# Nanobody swaps against an AlpA family transcriptional regulator

The nanobody covered a helical surface of the target, where hydrophobic side chains lay among arginines and glutamates, along with the edge of a neighbouring loop. The target was an AlpA family transcriptional regulator from Nitrosomonadaceae, or possibly one domain of it. All structures and binding effects here came from a prediction model and are best read as plausible estimates, since nothing was measured.

Target sequence: MTISDDKLLRKKGVADMLGFSRHTLGRIMKRDPTFPRFIELAPGIRMVQAREIRIWIARKELEARERSGGAHSDTN

Starting nanobody: QVQLVESGGGLVQAGGSLRLSCGASGTIPSENDMGWYRQASGKQRELVASILSSGRIKYADSVKGRFTISRDNAKNTVYLQMNSLKPEDTAVYYCKAILFGYLYADSYWGQGTQVTVSS

The predicted pose of the binder on its target:
């Protein structure tokens, strides 16, 4: 069962989705300016849509392909 | 399929301004990144500015405060307003789009437009 793109996730939920500890996720969020921003729905309640995380993963995968593909030529 | 068409490049005096435009032809997914890279002669292509699908904006440190990226989603067009231009901004400027599908992303580049800043 895939997570609905519209489902809102807290930081723990995002970490679980990615297979990271919350500590690791925190480091990524500080280091990577492309990581999705959490929205504050109420004081102390910050969430992000699962769609934003999926897009971030897809962007990272594309970037990795571009680094690999740029170093090697393809045969026809 | 998707083609990116840049315009607005040219020759300008130091201290001057230029506005670059890049329109995407065809139908593109609502989730997309668009942005600008530049390549000076003999150097590697570098990010200048981008707008992510989330609306988040990135700038290279060298252009912060002088360049402004914006977009018109209805026209699938991204703009780069370049103010206080310096000779070191001389480069070919390329538009890039990343198009997101359900389980994939692909990137597309424009042909580039020359920006030359004279003293």
């Amino acid at each position: 069962m895939t997570i609905s793109d519209d489902k809102l996730l807290r930081k723990k939920g995002v970490a679980d989705m990615l297979g990271f500890s919350r500590h690791t996720l925190g480091r990524i969020m500080k280091r990577d300016p492309t990581f999705p921003r959490f929205i504050e729905l109420a004081p102390g309640i910050r969430m992000v849509q699962a769609r934003e995380i999926r897009i971030w993963i897809a962007r990272k995968e594309l970037e990795a392909r571009e680094r690999s593909g740029g170093a090697h030529s393809d045969t026809n | 399929q998707v083609q990116l068409v840049e315009s607005g490049g040219g020759l300008v005096q130091a201290g001057g301004s230029l506005r670059l435009s890049c329109g995407a032809s065809g139908t593109i997914p609502s989730e997309n990144d668009m942005g600008w890279y530049r390549q000076a002669s003999g150097k590697q292509r570098e990010l200048v500015a981008s707008i992510l699908s989330s609306g988040r904006i990135k700038y290279a440190d060298s252009v912060k405060g002088r360049f402004t990226i914006s977009r018109d989603n209805a026209k699938n067009t991204v703009y780069l307003q370049m103010n206080s231009l310096k000779p070191e901004d001389t480069a070919v400027y390329y538009c890039k789009a990343i198009l997101f599908g359900y389980l994939y992303a692909d990137s597309y580049w424009g042909q580039g437009t020359q920006v030359t800043v004279s003293s």

Residues are numbered sequentially along each chain, not by an antibody scheme. At the start, the binder's CDR3 lay along the helical stretch from target I55 to E66, CDR1 met target R51, I55 and R59, and CDR2 reached the loop from target P33 to R37. Each trial applied swaps to the baseline, the best design up to that point, and was compared with it.

## 1. F100S

F100S brought a large predicted loss and was dropped. The phenylalanine, in CDR3, had rested against target I55, A58 and R59, and with serine the model could no longer place the binder reliably. A small polar side chain presumably could not cover this patch, which offers aliphatic surface, including the stem of the arginine.

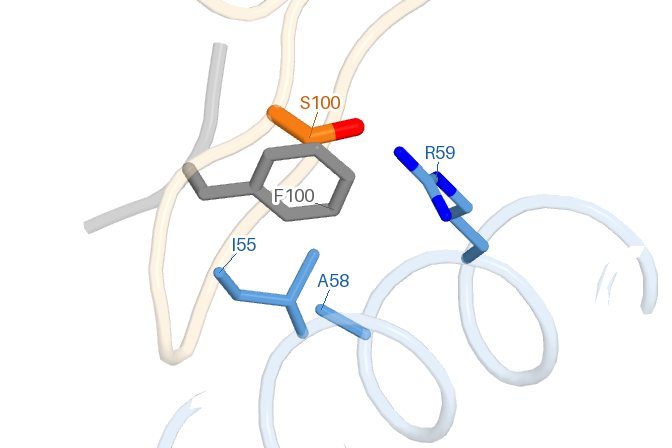
F100S beside target I55, A58 and R59, with the old side chain in gray, the new one in orange and target residues in blue. Throughout, dashed lines are the polar contacts of just the one model drawn; some don't hold up in repeat predictions, and the text doesn't count them.

## 2. F100Y

With F100Y the modelled interaction got weaker, and the baseline stood. Tyrosine kept the ring's contacts with target I55, A58 and R59 and added a hydrogen bond to R59. That bond may not have repaid the cost of taking a hydroxyl out of water and fitting it into the interface.

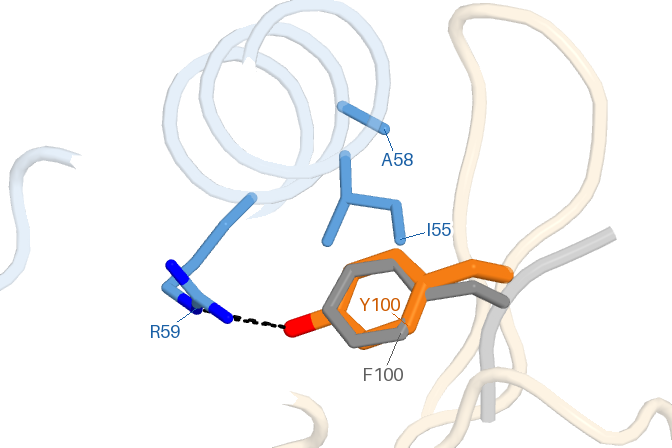
F100Y shown with target I55, A58 and R59.

## 3. S53N

S53N was predicted to bind better and became the baseline. In CDR2, serine had only grazed target I55 and R59. Asparagine settled against I55 and hydrogen-bonded to target E52 and R59. Its longer reach, and an amide that can both donate and accept hydrogen bonds, probably suited a spot between opposite charges.

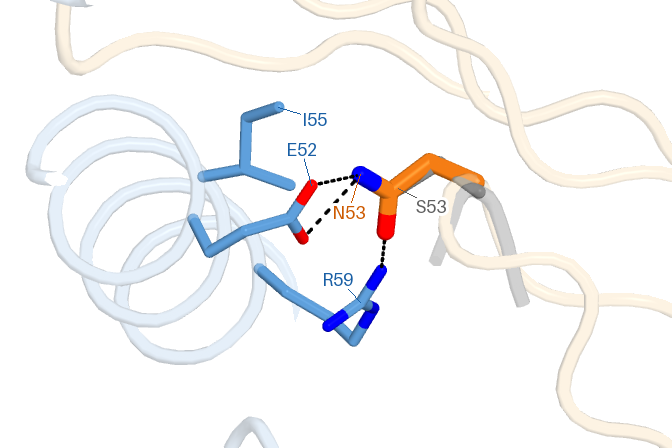
S53N shown with target E52, I55 and R59.

## 4. D33E

The predicted effect of D33E was strongly negative, so aspartate stayed. Both acids formed a salt bridge from CDR1 to target R59. With glutamate, however, binder L52 lost target T34, and binder N53 lost target E52 and I55. The extra methylene seems to have preserved the charge pair at the expense of the fit of CDR2.

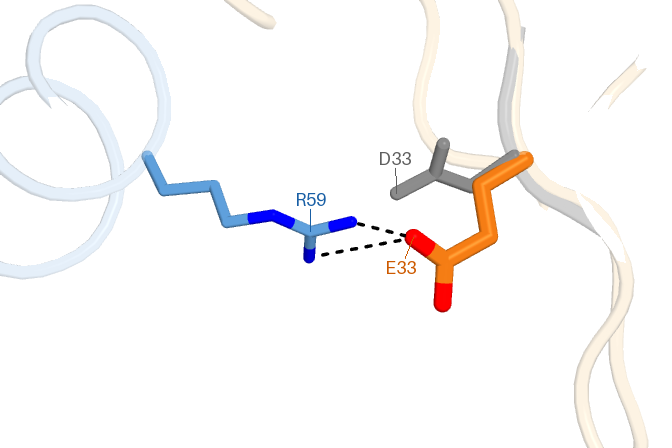
D33E with target R59, the old binder laid onto the new pose.

## 5. K58I

K58I left predicted binding about the same and was not adopted. The CDR2 lysine had brushed target T34, while isoleucine lay against both P33 and T34. Binder E31 also gained a salt bridge to target R54 and moved clear of the like-charged target E52, but binder N53 lost target E52 and I55. These gains and losses may have cancelled.

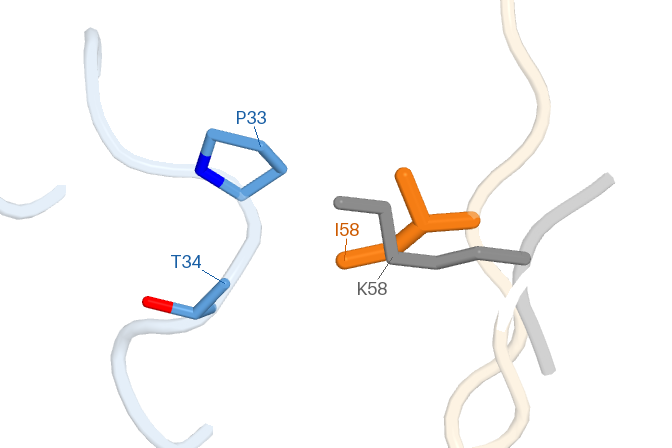
K58I shown with target P33 and T34.

## 6. Y102G

Y102G made no appreciable difference to the modelled interaction, and the baseline was kept. The CDR3 tyrosine had leaned on target T2 and R54, whereas glycine made no lasting contact. Binder N53 lost its hydrogen bonds, and binder E31 exchanged one acidic neighbour, target E52, for another, D5. Unlike the ring at position 100, this one appeared dispensable.

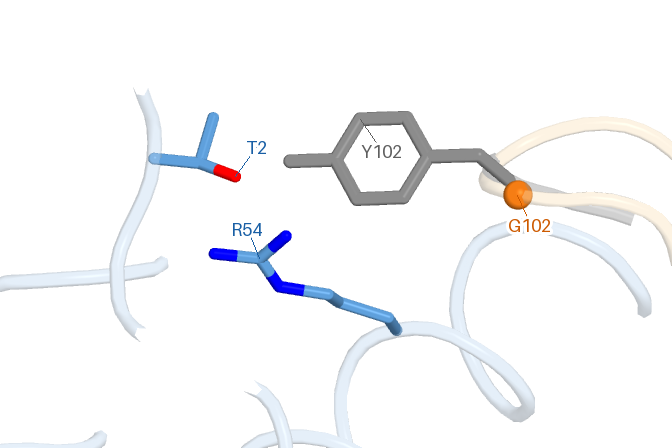
Y102G shown with target T2 and R54.

## 7. N32Y+K58I

N32Y+K58I was about as likely to bind as the baseline, by the model, and was set aside. Neither asparagine nor tyrosine at CDR1 position 32 held a contact with the target. Binder I58 met target P33, and binder E31 was no longer close to target E52. The outcome matched K58I alone, suggesting that the tyrosine added little.

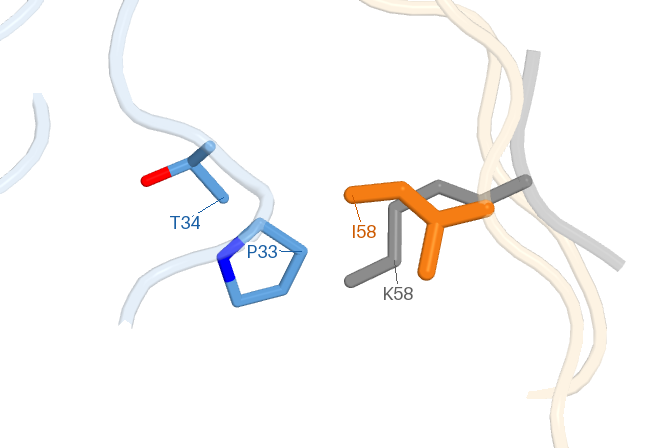
The K58I swap of this pair, with target P33 and T34.

## 8. D33N

D33N was predicted to bind far worse and was discarded. Asparagine is close to aspartate in size but lacks the charge that had paired with target R59, and the model found no dependable arrangement of the complex. Together with D33E, this suggested that the position needed both a negative charge and a short side chain.

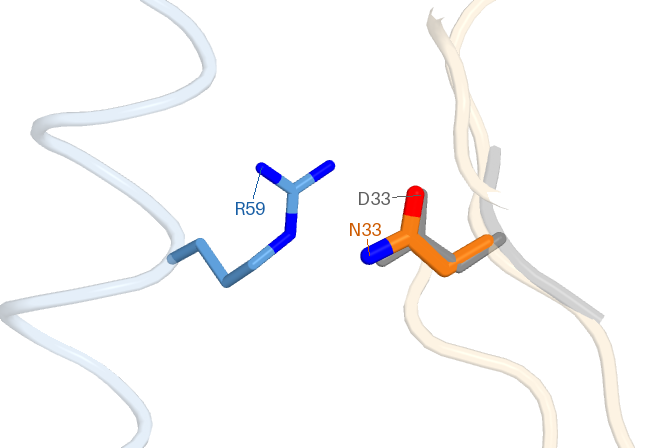
D33N with target R59, the variant laid onto the earlier design's pose.

## 9. D33E+Y104S

D33E+Y104S gave a large predicted loss and was not kept. Binder E33 still bridged to target R59. In CDR3, Y104 had held no stable contact, and serine only skimmed target A58 and E61. The binder shifted on the target, with its L52 leaving target T34 and its N53 losing the bond to target E52. D33E alone had done similar damage, making it the likely cause.

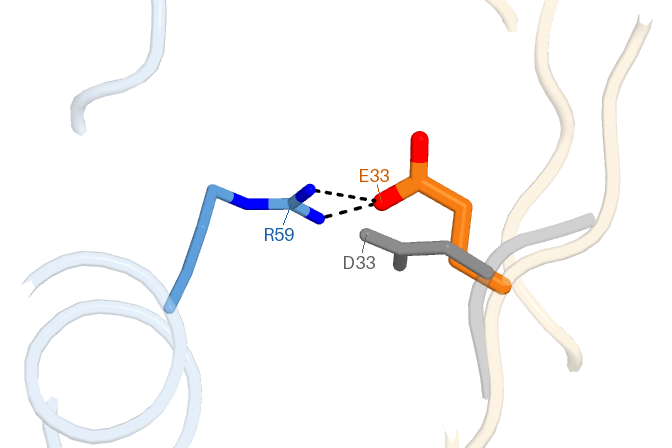
The D33E swap of this pair, with target R59.

## 10. Y104S

For Y104S alone, the predicted effect was neutral, and the baseline did not change. Serine came lightly against target A58, where tyrosine had had no consistent partner. Little seemed to depend on this side chain, which supported attributing the previous loss to D33E.

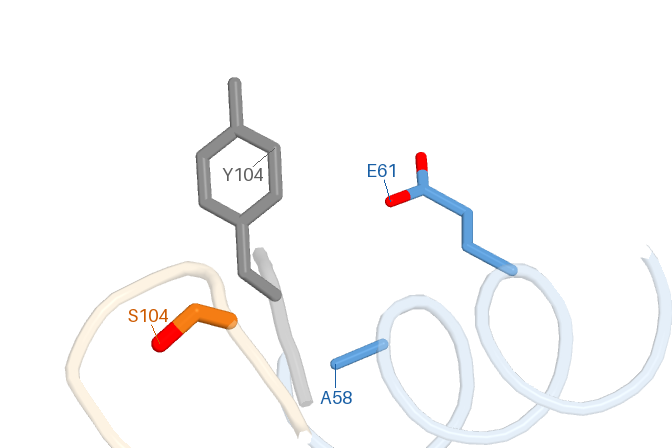
Y104S shown with target A58 and E61.

## 11. E31L+D33E

The modelled interaction got much weaker with E31L+D33E, and both swaps were dropped. In CDR1, leucine kept the glutamate's contacts with target R51 and I55, giving up a salt bridge to R51 but also an unfavourable approach to target E52. Binder E33 held target R59, while CDR2 lost the same contacts as with D33E alone. That swap could account for the result, so the effect of E31L remained unknown.

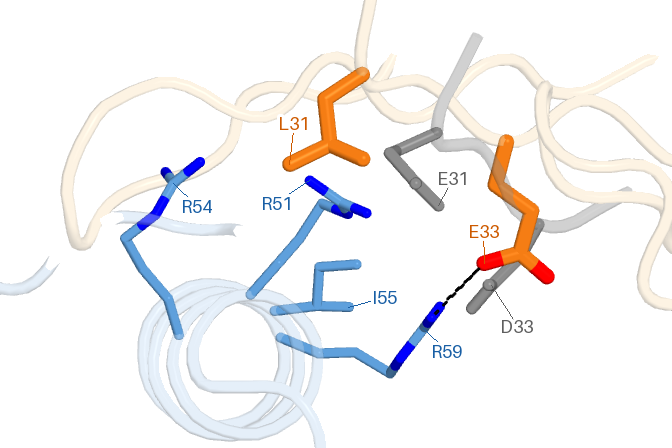
E31L+D33E shown with target R51, R54, I55 and R59.

## 12. Y102H+D106Y

By the model, Y102H+D106Y was less likely to bind, and it was not carried forward. At binder position 102, the ring contacts with target T2 and R54 gave way to a backbone hydrogen bond to R54. Further along CDR3, D106 had formed a salt bridge with target R65, whereas tyrosine merely grazed target L62. Binder N53 also lost its hydrogen bonds. Since position 102 had tolerated glycine, the missing salt bridge was a plausible cause, though neither swap was tried alone.

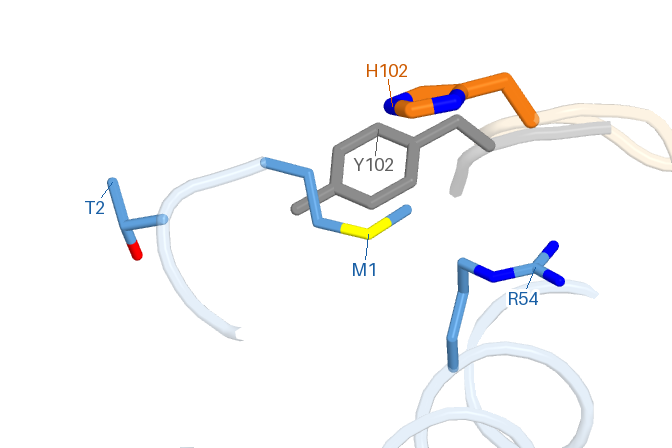
The Y102H swap of this pair, with target M1, T2 and R54.

## 13. D33N+Y102L

D33N+Y102L had a strongly negative predicted effect, leaving the baseline in place. The pair removed the charge facing target R59 and the ring beside target T2 and R54, and no trustworthy pose emerged. D33N had done the same by itself, so the trial revealed little about leucine at binder position 102.

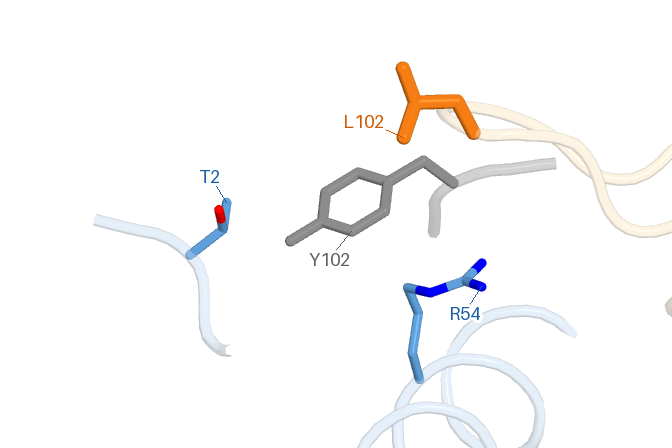
Y102L with target T2 and R54, the variant laid onto the earlier design's pose.

## 14. R56A+Y104Q

R56A+Y104Q was predicted to bind worse and was set aside. Binder R56, in CDR2, had hydrogen-bonded to the backbone of target P33 and F35 and lain against P33 and R37, despite sharing the latter's charge. Alanine kept none of this, and binder Q104, like the tyrosine, had no lasting partner. Binder E31 gained a salt bridge to target R54, while binder N53 lost target E52 and I55. Losing the arginine's hold on the loop was the likelier explanation, although it was not isolated.

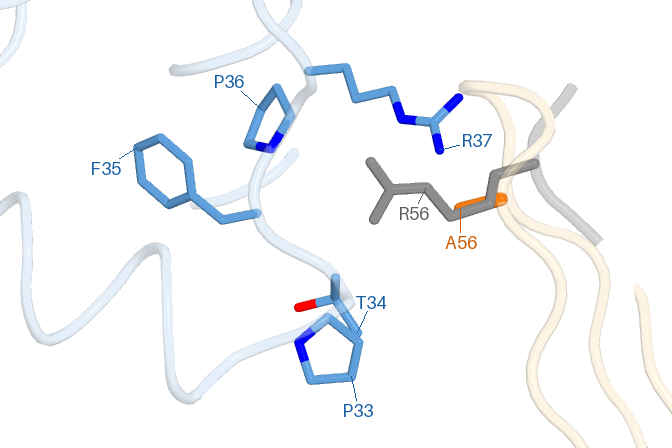
The R56A swap of this pair, with target P33, T34, F35, P36 and R37.

## 15. D33Y+Y104M

A large predicted loss followed D33Y+Y104M, and neither swap was retained. The model could not settle on a binding position. Tyrosine put a bulky, neutral ring where the binder's short acid had met target R59, while methionine replaced a side chain with no regular contact. Earlier trials pointed to position 33, without ruling out a contribution from Y104M.

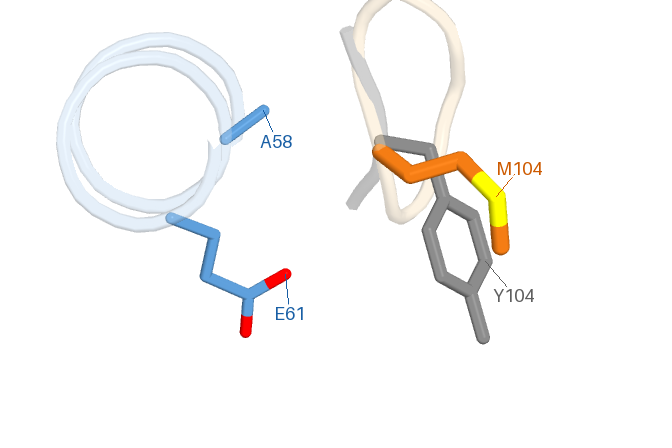
Y104M with target A58 and E61, the variant laid onto the earlier design's pose.

## 16. K58I+Y102G

With K58I+Y102G the modelled interaction got stronger, and this design became the baseline. Binder I58 rested on target P33, and binder G102 traded the tyrosine's contacts for a backbone hydrogen bond to target R54. Binder E31 gained a salt bridge to R54 and moved from target E52 toward the equally acidic D5, while binder N53 lost its hydrogen bonds.

Each swap had been neutral alone, so the predicted gain belonged to the pair. Removing the ring may have let the binder settle around target R54 while isoleucine supported it at the loop. The contacts did not fully explain this, as each new one had also appeared in a design that did not improve.

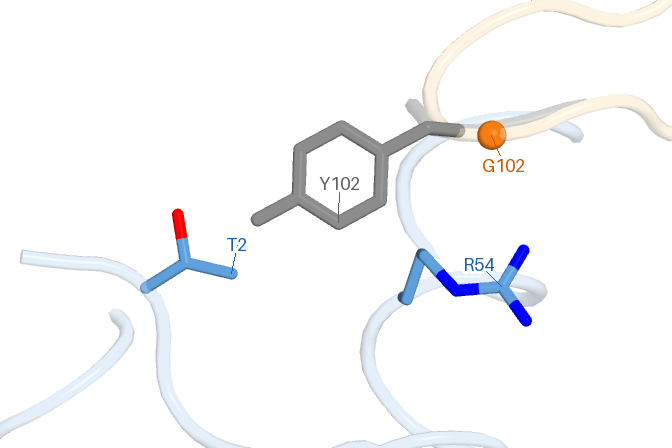
The Y102G swap of this pair, with target T2 and R54.

## 17. F100M

F100M made the design far less likely to bind, by the model, and phenylalanine stayed. Methionine reached target I55 but lost A58 and R59. Hydrophobicity alone was apparently not enough, and a flexible chain probably could not span the patch as a flat ring did.

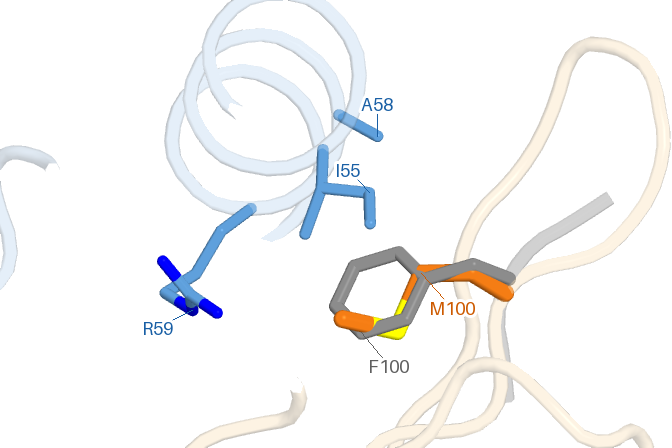
F100M shown with target I55, A58 and R59.

## 18. L52F+S107Y

L52F+S107Y was predicted to bind much worse, so the baseline held. In CDR2, leucine had touched target T34 and R59, while phenylalanine kept only T34. In CDR3, serine's hydrogen bond to target E66 was replaced by a tyrosine lying against target L62 and E66, and neighbouring binder D106 lost its salt bridge to target R65. Either larger side chain might have disturbed the fit, and their effects could not be separated.

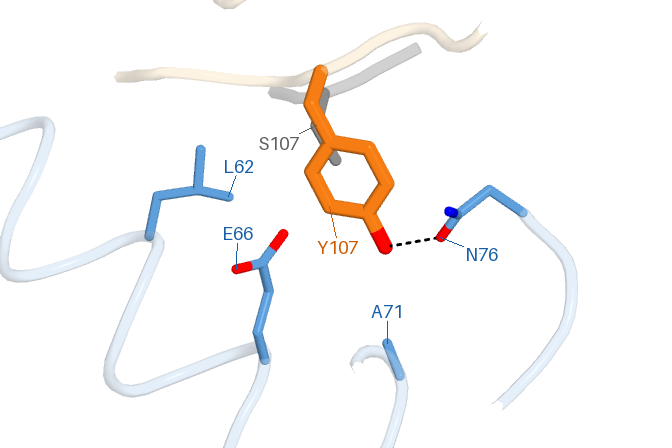
The S107Y swap of this pair, with target L62, E66, A71 and N76.

## 19. R56I+F100V

The predicted effect of R56I+F100V was a large loss, and the pair was dropped. The model produced no reliable complex. Isoleucine could not supply the arginine's side-chain hydrogen bonds to target P33 and F35, and valine was probably too small to cover target I55, A58 and R59. Earlier losses involving each position suggested that both swaps could have contributed.

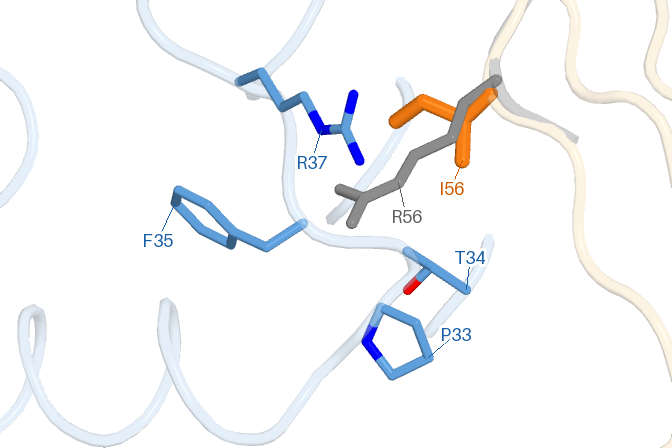
R56I with target P33, T34, F35 and R37, the variant laid onto the earlier design's pose.

## The final design

The best design carried S53N+K58I+Y102G. It was predicted to bind far better than the starting nanobody, with moderate confidence in the modelled interface.

Final nanobody: QVQLVESGGGLVQAGGSLRLSCGASGTIPSENDMGWYRQASGKQRELVASILNSGRIIYADSVKGRFTISRDNAKNTVYLQMNSLKPEDTAVYYCKAILFGGLYADSYWGQGTQVTVSS

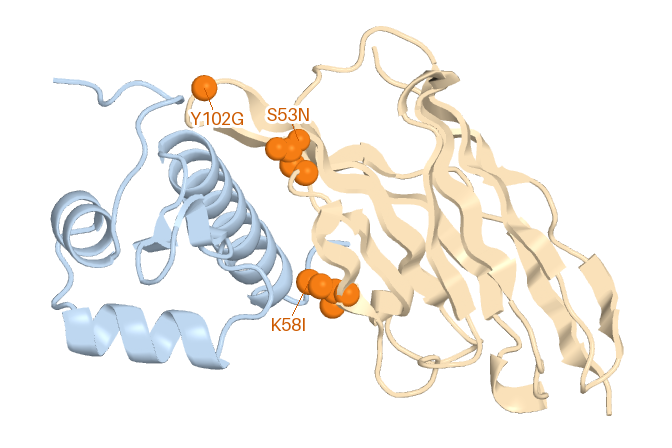
The whole final complex, with the target in pale blue, the binder in pale orange and the side chains that differ from the start as orange spheres.

## What the target wanted from a binder

The predictions most clearly favored two binder residues that both met target R59. One was a short acid, D33, for which neither a longer acid nor a neutral amide could substitute. The other was F100, a plain aromatic ring over target I55, A58 and R59. Tyrosine there brought a predicted loss, and serine and methionine much larger ones.

On evidence from paired swaps only, the predictions also favored keeping binder R56 to hydrogen-bond to the target loop's backbone and binder D106 to pair with target R65, and avoiding aromatic rings at binder positions 52 and 107 together. Binder K96 bridged to target E66, and binder I98 and A105 covered target L62, but these were never varied.

The predicted gains came from asparagine at binder position 53, which ended up against target I55 without its earlier hydrogen bonds, and from combining hydrophobic I58 beside target P33 with G102 beside target R54. Binder positions 32 and 104 tolerated tyrosine and serine, respectively. Overall, the predictions favored preserving the size and chemistry of the central side chains and exploring combinations around them, since an added hydrogen bond or a retained salt bridge did not by itself signal a better fit.